Scientist: The target is a beta/gamma crystallin 'Greek key' domain-containing protein from Hyphomicrobiales.

Target sequence: MIFMTNRRLFQAFLLAASALALSGSAQAQMLTGPEIKELFSGNTVAGIYVAGNFFSEFHSSDGRALGDNGYTLNVDACWNTDGDKACYHYGQPKDRRTYCFTVEKNGDSYSLRTSDTGRLNAVASIEKGNPRNHTDGGKRWSCDDLMSRRGAVPHMARLK

Starting minibinder: MTEEEREKAEKELIEKLKKFSKYVTPANLTKEEYREVLKNFVKRVKEQGYDEEVTLEDAEAFVESQK

A model of the two together, with the target as the first chain:
């Protein structure tokens, strides 16, 4: 059985899909910050990076992104929303690198694009909860210092 | 490489291409974006121990067959 030859059989069944052009009302929708937070928080974002790696990340409500890029476990990843963007922060608190993305819904998938250039970063779908049982692998890190960026909490209040 | 090892490698490649096609469809990306993701994916597959001849064209044909 040659897997690459099945294409002809599937092409014969595509003729019935000609009428799909009329469903243009919700083809691409940019998500707002609150929509991103509702969609991601407590759920798993899984997909493929533009670099070609599969990924899967559980977005904990404590601000951690638990998962891997197909090679290694996350050891310092934090996420939040800032405006209408999903933002990810890597490294130690004093030297974090931050990358923010717009989130665009296309059917059942989402395109994450770099907020400053619009270049594609990832294509993903959402899995409810943590079905892949992502953990921190025994390495603990905190995203508490980033929580003030979300709620405008005074610095003194967080230190208490 | 034995025939058994080749068949196992081919099965693994097929599973990776099926997983790719779950996330990436031509309808959800510009033509340039789709091509870039596919090109990079094929590069990663080759780096993971395939010194083999998976071509971009073969990968594209397979992905198209999965939609």
């Amino acid at each position: 059985m040659i897997f690459m030859t099945n294409r002809r059989l599937f092409q014969a069944f595509l003729l019935a899909a000609s009428a799909l052009a009329l469903s243009g009302s919700a083809q691409a929708q940019m998500l707002t910050g609150p929509e991103i937070k509702e969609l991601f928080s407590g759920n798993t974002v899984a997909g493929i990076y533009v670099a070609g790696n599969f990924f899967s990340e559980f977005h904990s409500s404590d601000g951690r992104a638990l998962g891997d890029n197909g090679y290694t476990l996350n050891v310092d990843a934090c996420w939040n929303t800032d405006g209408d963007k999903a933002c990810y922060h890597y490294g130690q608190p004093k030297d974090r690198r931050t990358y923010c993305f717009t989130v665009e819904k296309n059917g059942d998938s989402y395109s994450l694009r770099t907020s400053d250039t619009g270049r594609l970063n990832a294509v993903a779908s959402i899995e409810k909860g943590n079905p892949r049982n992502h953990t921190d692998g025994g390495k603990r890190w905190s995203c508490d210092d980033l929580m003030s960026r979300r709620g405008a909490v005074p610095h003194m209040a967080r230190l208490k | 490489m034995t025939e058994e090892e080749r068949e196992k490698a081919e099965k693994e490649l097929i599973e990776k291409l099926k997983k790719f096609s779950k996330y990436v469809t031509p309808a959800n990306l510009t033509k340039e974006e789709y091509r870039e993701v596919l090109k990079n994916f094929v590069k990663r597959v080759k780096e993971q121990g395939y010194d083999e001849e998976v071509t971009l064209e073969d990968a594209e044909a397979f992905v198209e067959s999965q939609k």

Colleague: All the structures and binding effects we discuss are computed, not measured.

Scientist: Does Arg44 to Gln give the binder better affinity than the starting design has?

Colleague: No, predicted affinity is about equal, so Arg stays. From helix 2, both side chains hydrogen-bond to the backbone of target Ala51 and touch Gly52. Gln loses the contacts with target Asn53, which seem dispensable.

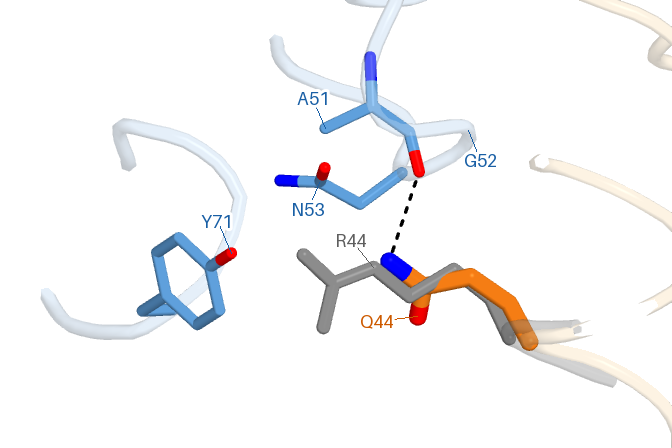
Arg44 to Gln, with the old side chain gray, the new one orange, and target Ala51, Gly52, Asn53 and Tyr71 blue. The close-ups each come from a single predicted structure, whose polar contacts are dashed; the text follows the consensus of the predictions, so the two can differ.

Scientist: What affinity change is expected for Tyr23 to His with Gln48 to Leu?

Colleague: A large decrease, and neither is kept. In helix 1, Tyr23 lies against target Ala46, Gly47, Phe54 and Ser125 and hydrogen-bonds to Arg132. The smaller His manages only the Gly47 contact and a hydrogen bond to Ser125, while binder Arg44 loses its bond to target Ala51. Position 48 has no lasting contact either way, so losing Tyr is the likelier cause.

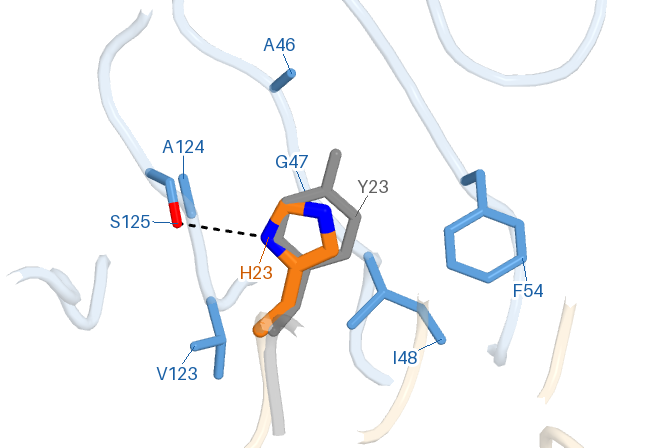
Tyr23 to His, with target residues including Ala46, Gly47, Phe54 and Ser125.

Scientist: Is Glu33 to Trp neutral for binding?

Colleague: No, it is predicted to be very detrimental, so Glu stays. This helix 2 residue forms a salt bridge with target Arg113 and rests against Leu120. The Trp design has no reliable modelled placement, but lost charge and added bulk are plausible causes.

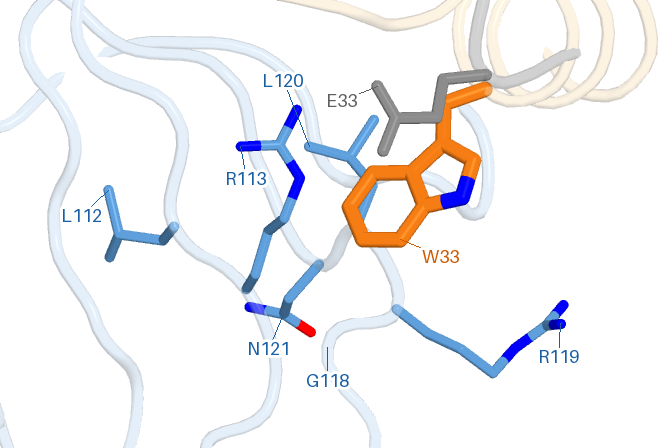
Glu33 to Trp, overlaid on the parent's pose near target Arg113, Arg119 and Leu120.

Scientist: Does Asn40 to Lys improve on the parent sequence?

Colleague: No, computed affinity is poorer, and Asn stays. Asn40, in helix 2, hydrogen-bonds to the backbone of target Val50 and touches Ala51. Lys retains only the Ala51 contact, suggesting that the short amide suits this backbone.

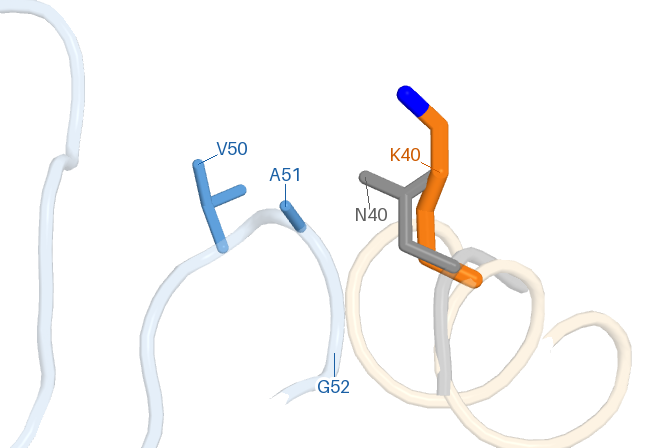
Asn40 to Lys beside target Val50, Ala51 and Gly52.

Scientist: What is the expected change with Val45 to Leu?

Colleague: An increase in affinity, making this the parent sequence. Neither side chain at this helix 2 position contacts the target consistently. The binder shifts its position, but direct contacts don't explain the gain.

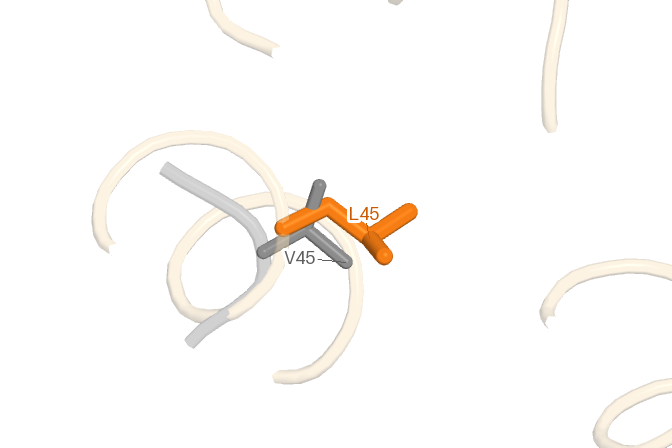
Val45 to Leu, with no target residue close enough to draw.

Scientist: Is Glu36 to Leu a neutral edit?

Colleague: Yes, it is predicted to be neutral, and Glu stays. Both residues reach target Val50 from helix 2, so the charge seems optional. Elsewhere, binder Asp58 gains a salt bridge with target Arg7, and binder Ser65 meets target Ala17.

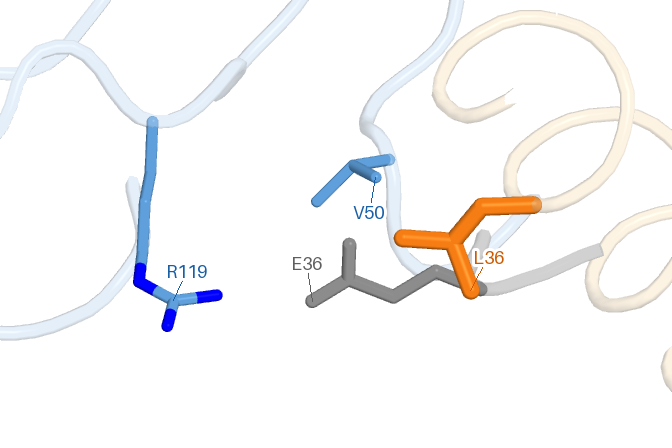
Glu36 to Leu beside target Val50 and Arg119.

Scientist: Does Asn40 to Gln with Ser65 to Phe give better affinity?

Colleague: No, predicted affinity is poorer, and both are dropped. The longer Gln touches target Val50 and Ala51 but lacks the backbone hydrogen bond. In helix 3, Ser65 grazes target Leu9, whereas Phe meets target Ala16. The binder also moves, and its Glu36 leaves target Val50. The missing bond echoes the Lys design, though either edit could contribute.

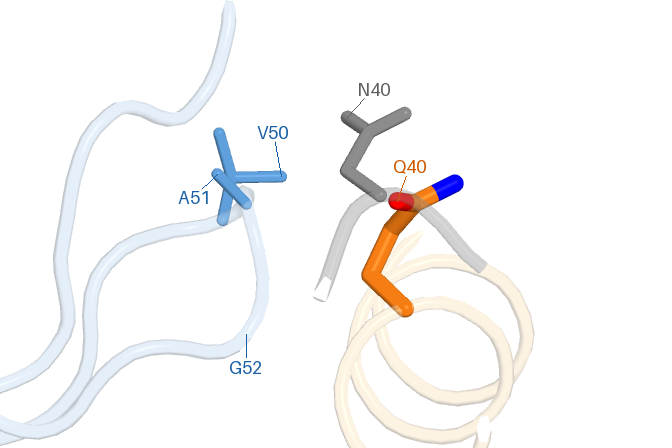
Asn40 to Gln beside target Val50, Ala51 and Gly52.

Scientist: What affinity change should we expect from Asp58 to Glu?

Colleague: None to speak of, so Asp stays. In helix 3, Asp has no persistent partner, while the longer Glu lies against target Arg7 and forms a salt bridge. Such a pairing may barely repay the cost of shedding water.

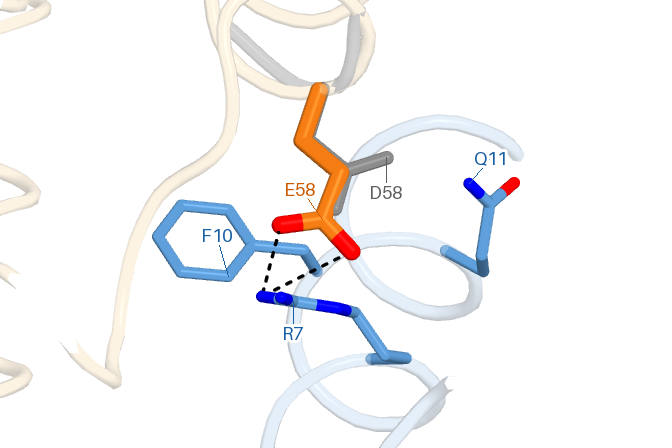
Asp58 to Glu near target Arg7, Phe10 and Gln11, with the parent overlaid on the new pose.

Scientist: Is Phe20 to Leu neutral as far as binding goes?

Colleague: Yes, neutral in the predictions, and Phe stays. Phe20 sits against target Ile48 from helix 1, while Leu only brushes Ile48 and Phe54. The ring appears unnecessary here.

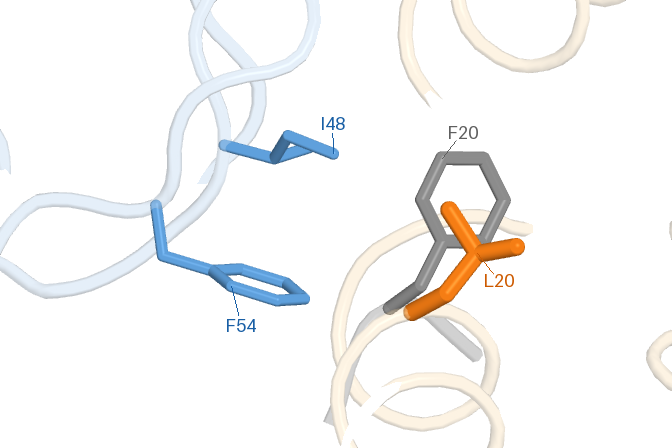
Phe20 to Leu near target Ile48 and Phe54, with the parent overlaid on the new pose.

Scientist: Does Ile14 to Met give better affinity than the parent sequence has?

Colleague: No, modelled affinity is about equal, so Ile stays. Ile14, in helix 1, has no regular target contact. The flexible Met reaches target Phe10, and binder Asp58 pairs with target Arg7, with no evident benefit.

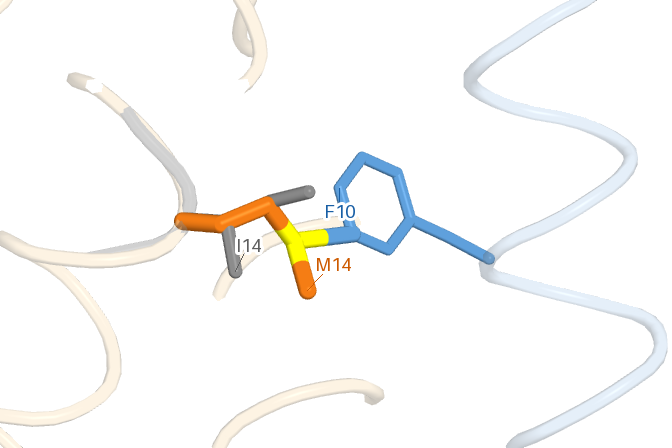
Ile14 to Met near target Phe10, with the parent overlaid on the new pose.

Scientist: What is expected for Lys16 to Val with Asn40 to Tyr?

Colleague: A large decrease in affinity, and neither is kept. Lys16, in helix 1, only skims target Phe54, while Asn40 bonds to the target backbone at Val50. The new contacts are too uncertain to describe. A bulky ring may fit poorly at position 40, but the edits aren't separated.

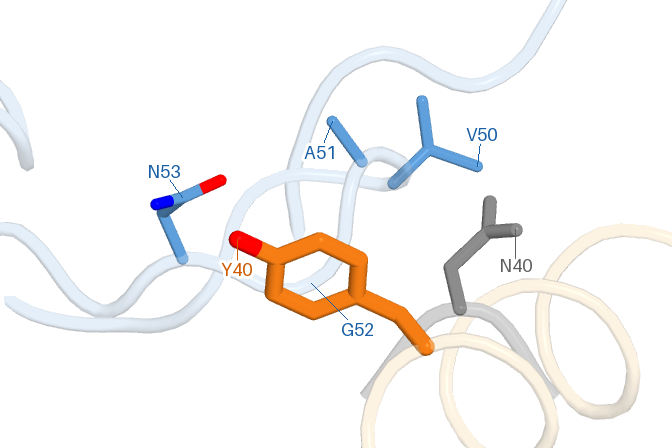
Asn40 to Tyr, overlaid on the parent's pose near target Val50, Ala51, Gly52 and Asn53.

Scientist: Is Asn28 to Gly with Glu53 to Leu neutral?

Colleague: No, it is predicted to be beneficial, and both loop edits enter the parent sequence. Asn28 hydrogen-bonds to target Ser109, whereas Gly bonds through its backbone to target Arg113 in a shifted pose. Glu53 grazes target Met1 and Phe3, and Leu makes no lasting contact. Glycine's flexibility may help, but neither edit can take sole credit.

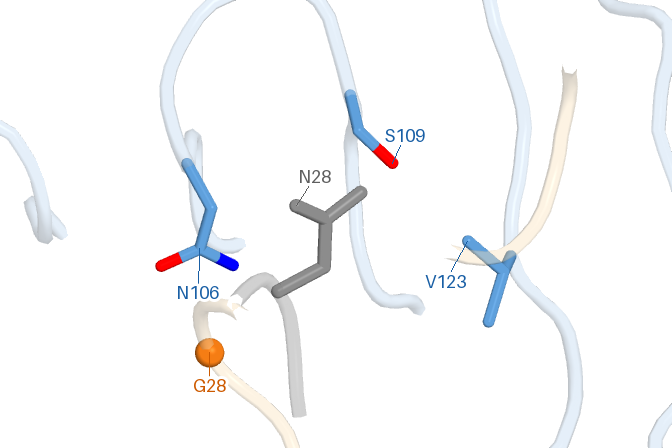
Asn28 to Gly beside target Asn106, Ser109 and Val123.

Scientist: Does Glu33 to Tyr with Asn40 to His improve affinity?

Colleague: No, predicted affinity is far poorer, and both are dropped. This design can't be placed on the target with confidence. It replaces both the salt-bridge partner of target Arg113 and the amide bonding to target Val50, and either loss probably hurts, given the single edits at these positions.

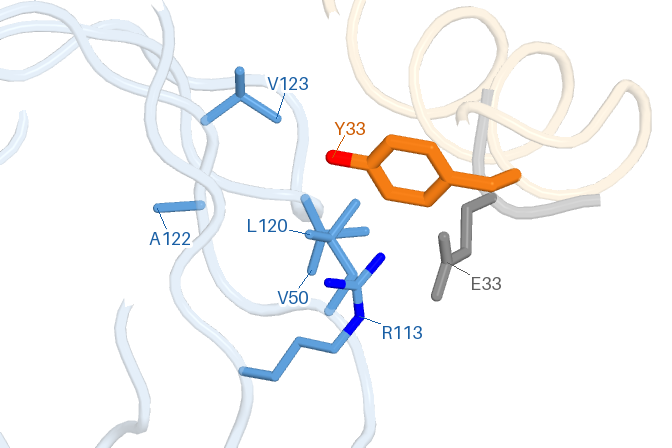
Glu33 to Tyr, overlaid on the parent's pose near target Val50, Arg113, Leu120 and Val123.

Scientist: What is the expected affinity change for Thr25 to Leu?

Colleague: An increase, so Leu25 joins the parent sequence. Neither residue, at the end of helix 1, holds a target contact, so the effect is probably indirect. The binder resettles, bringing its Pro26 against target Ser109 and its Ala27 against target Val123. Binder Tyr23 leaves target Ser125, and binder Gly28 loses its bond to target Arg113.

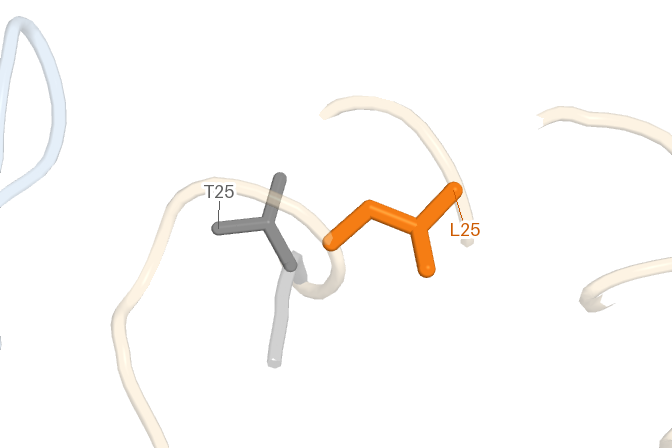
Thr25 to Leu, with no target residue close enough to draw.

Scientist: Is Gly28 to Ser with Leu29 to Trp neutral for binding?

Colleague: Yes, it is computed to be neutral, and neither is kept. In this loop, Ser rests against target Asn106, which Gly only brushes, and Trp covers target Leu120 and Val123 as Leu does. Binder Pro26 loses target Ser109, and binder Phe41 loses target Gly52, perhaps offsetting any gain.

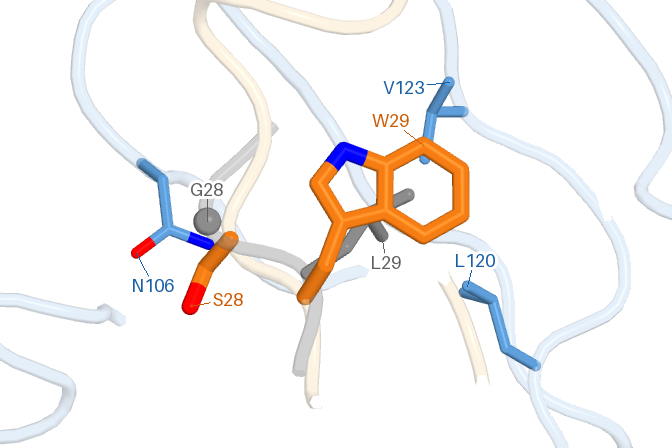
Leu29 to Trp and Gly28 to Ser near target Asn106, Leu120 and Val123, with the parent overlaid on the new pose.

Scientist: Does Lys19 to Glu with Gly28 to Asn give better affinity?

Colleague: No, predicted affinity is about equal, so the parent sequence stands. In helix 1, Glu keeps Lys19's contact with target Phe54 and removes a positive charge near target Arg132. Asn28, like Gly, hardly reaches target Asn106. Binder Pro26 and Leu29 lose target Ser109 and Val123 respectively, which may mask any relief of repulsion.

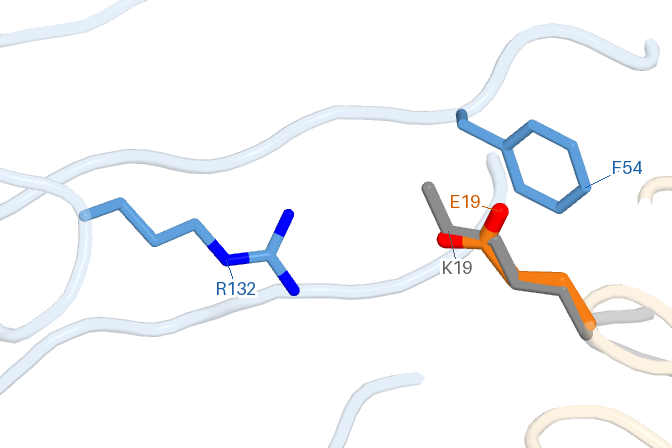
Lys19 to Glu beside target Phe54 and Arg132.

Scientist: Which design ranks best overall?

Colleague: The one carrying Thr25 to Leu, Asn28 to Gly, Val45 to Leu and Glu53 to Leu. Its interface is confidently modelled, and it is predicted to bind far better than the start.

Its sequence is: MTEEEREKAEKELIEKLKKFSKYVLPAGLTKEEYREVLKNFVKRLKEQGYDELVTLEDAEAFVESQK

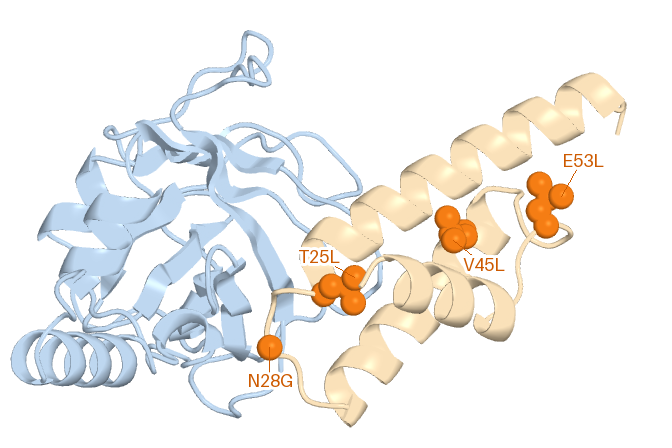
The whole complex, with the target pale blue, the binder pale orange, and side chains that differ from the start as orange spheres.

Scientist: What does this target want from a binder?

Colleague: The predictions favor Glu33 to pair with target Arg113, the short amide of Asn40 to bond with the target's Val50 backbone, and probably Tyr23, whose ring covers target Ala46, Gly47 and Phe54 while it hydrogen-bonds to Arg132. Around them, hydrophobic binder residues 20, 37 and 41 cover the target patch of Ile48, Val50 and Phe54, and residue 29 covers target Leu120 and Val123, though positions 37 and 41 are untested.

They also favor Leu at binder positions 25 and 45, apparently for indirect reasons, and Gly28 together with Leu53. Extra contacts with target Arg7 or Phe10 bring no clear predicted gain. The edits to avoid are bulky aromatics at binder position 33, larger replacements for Asn40 and, probably, a smaller ring at 23.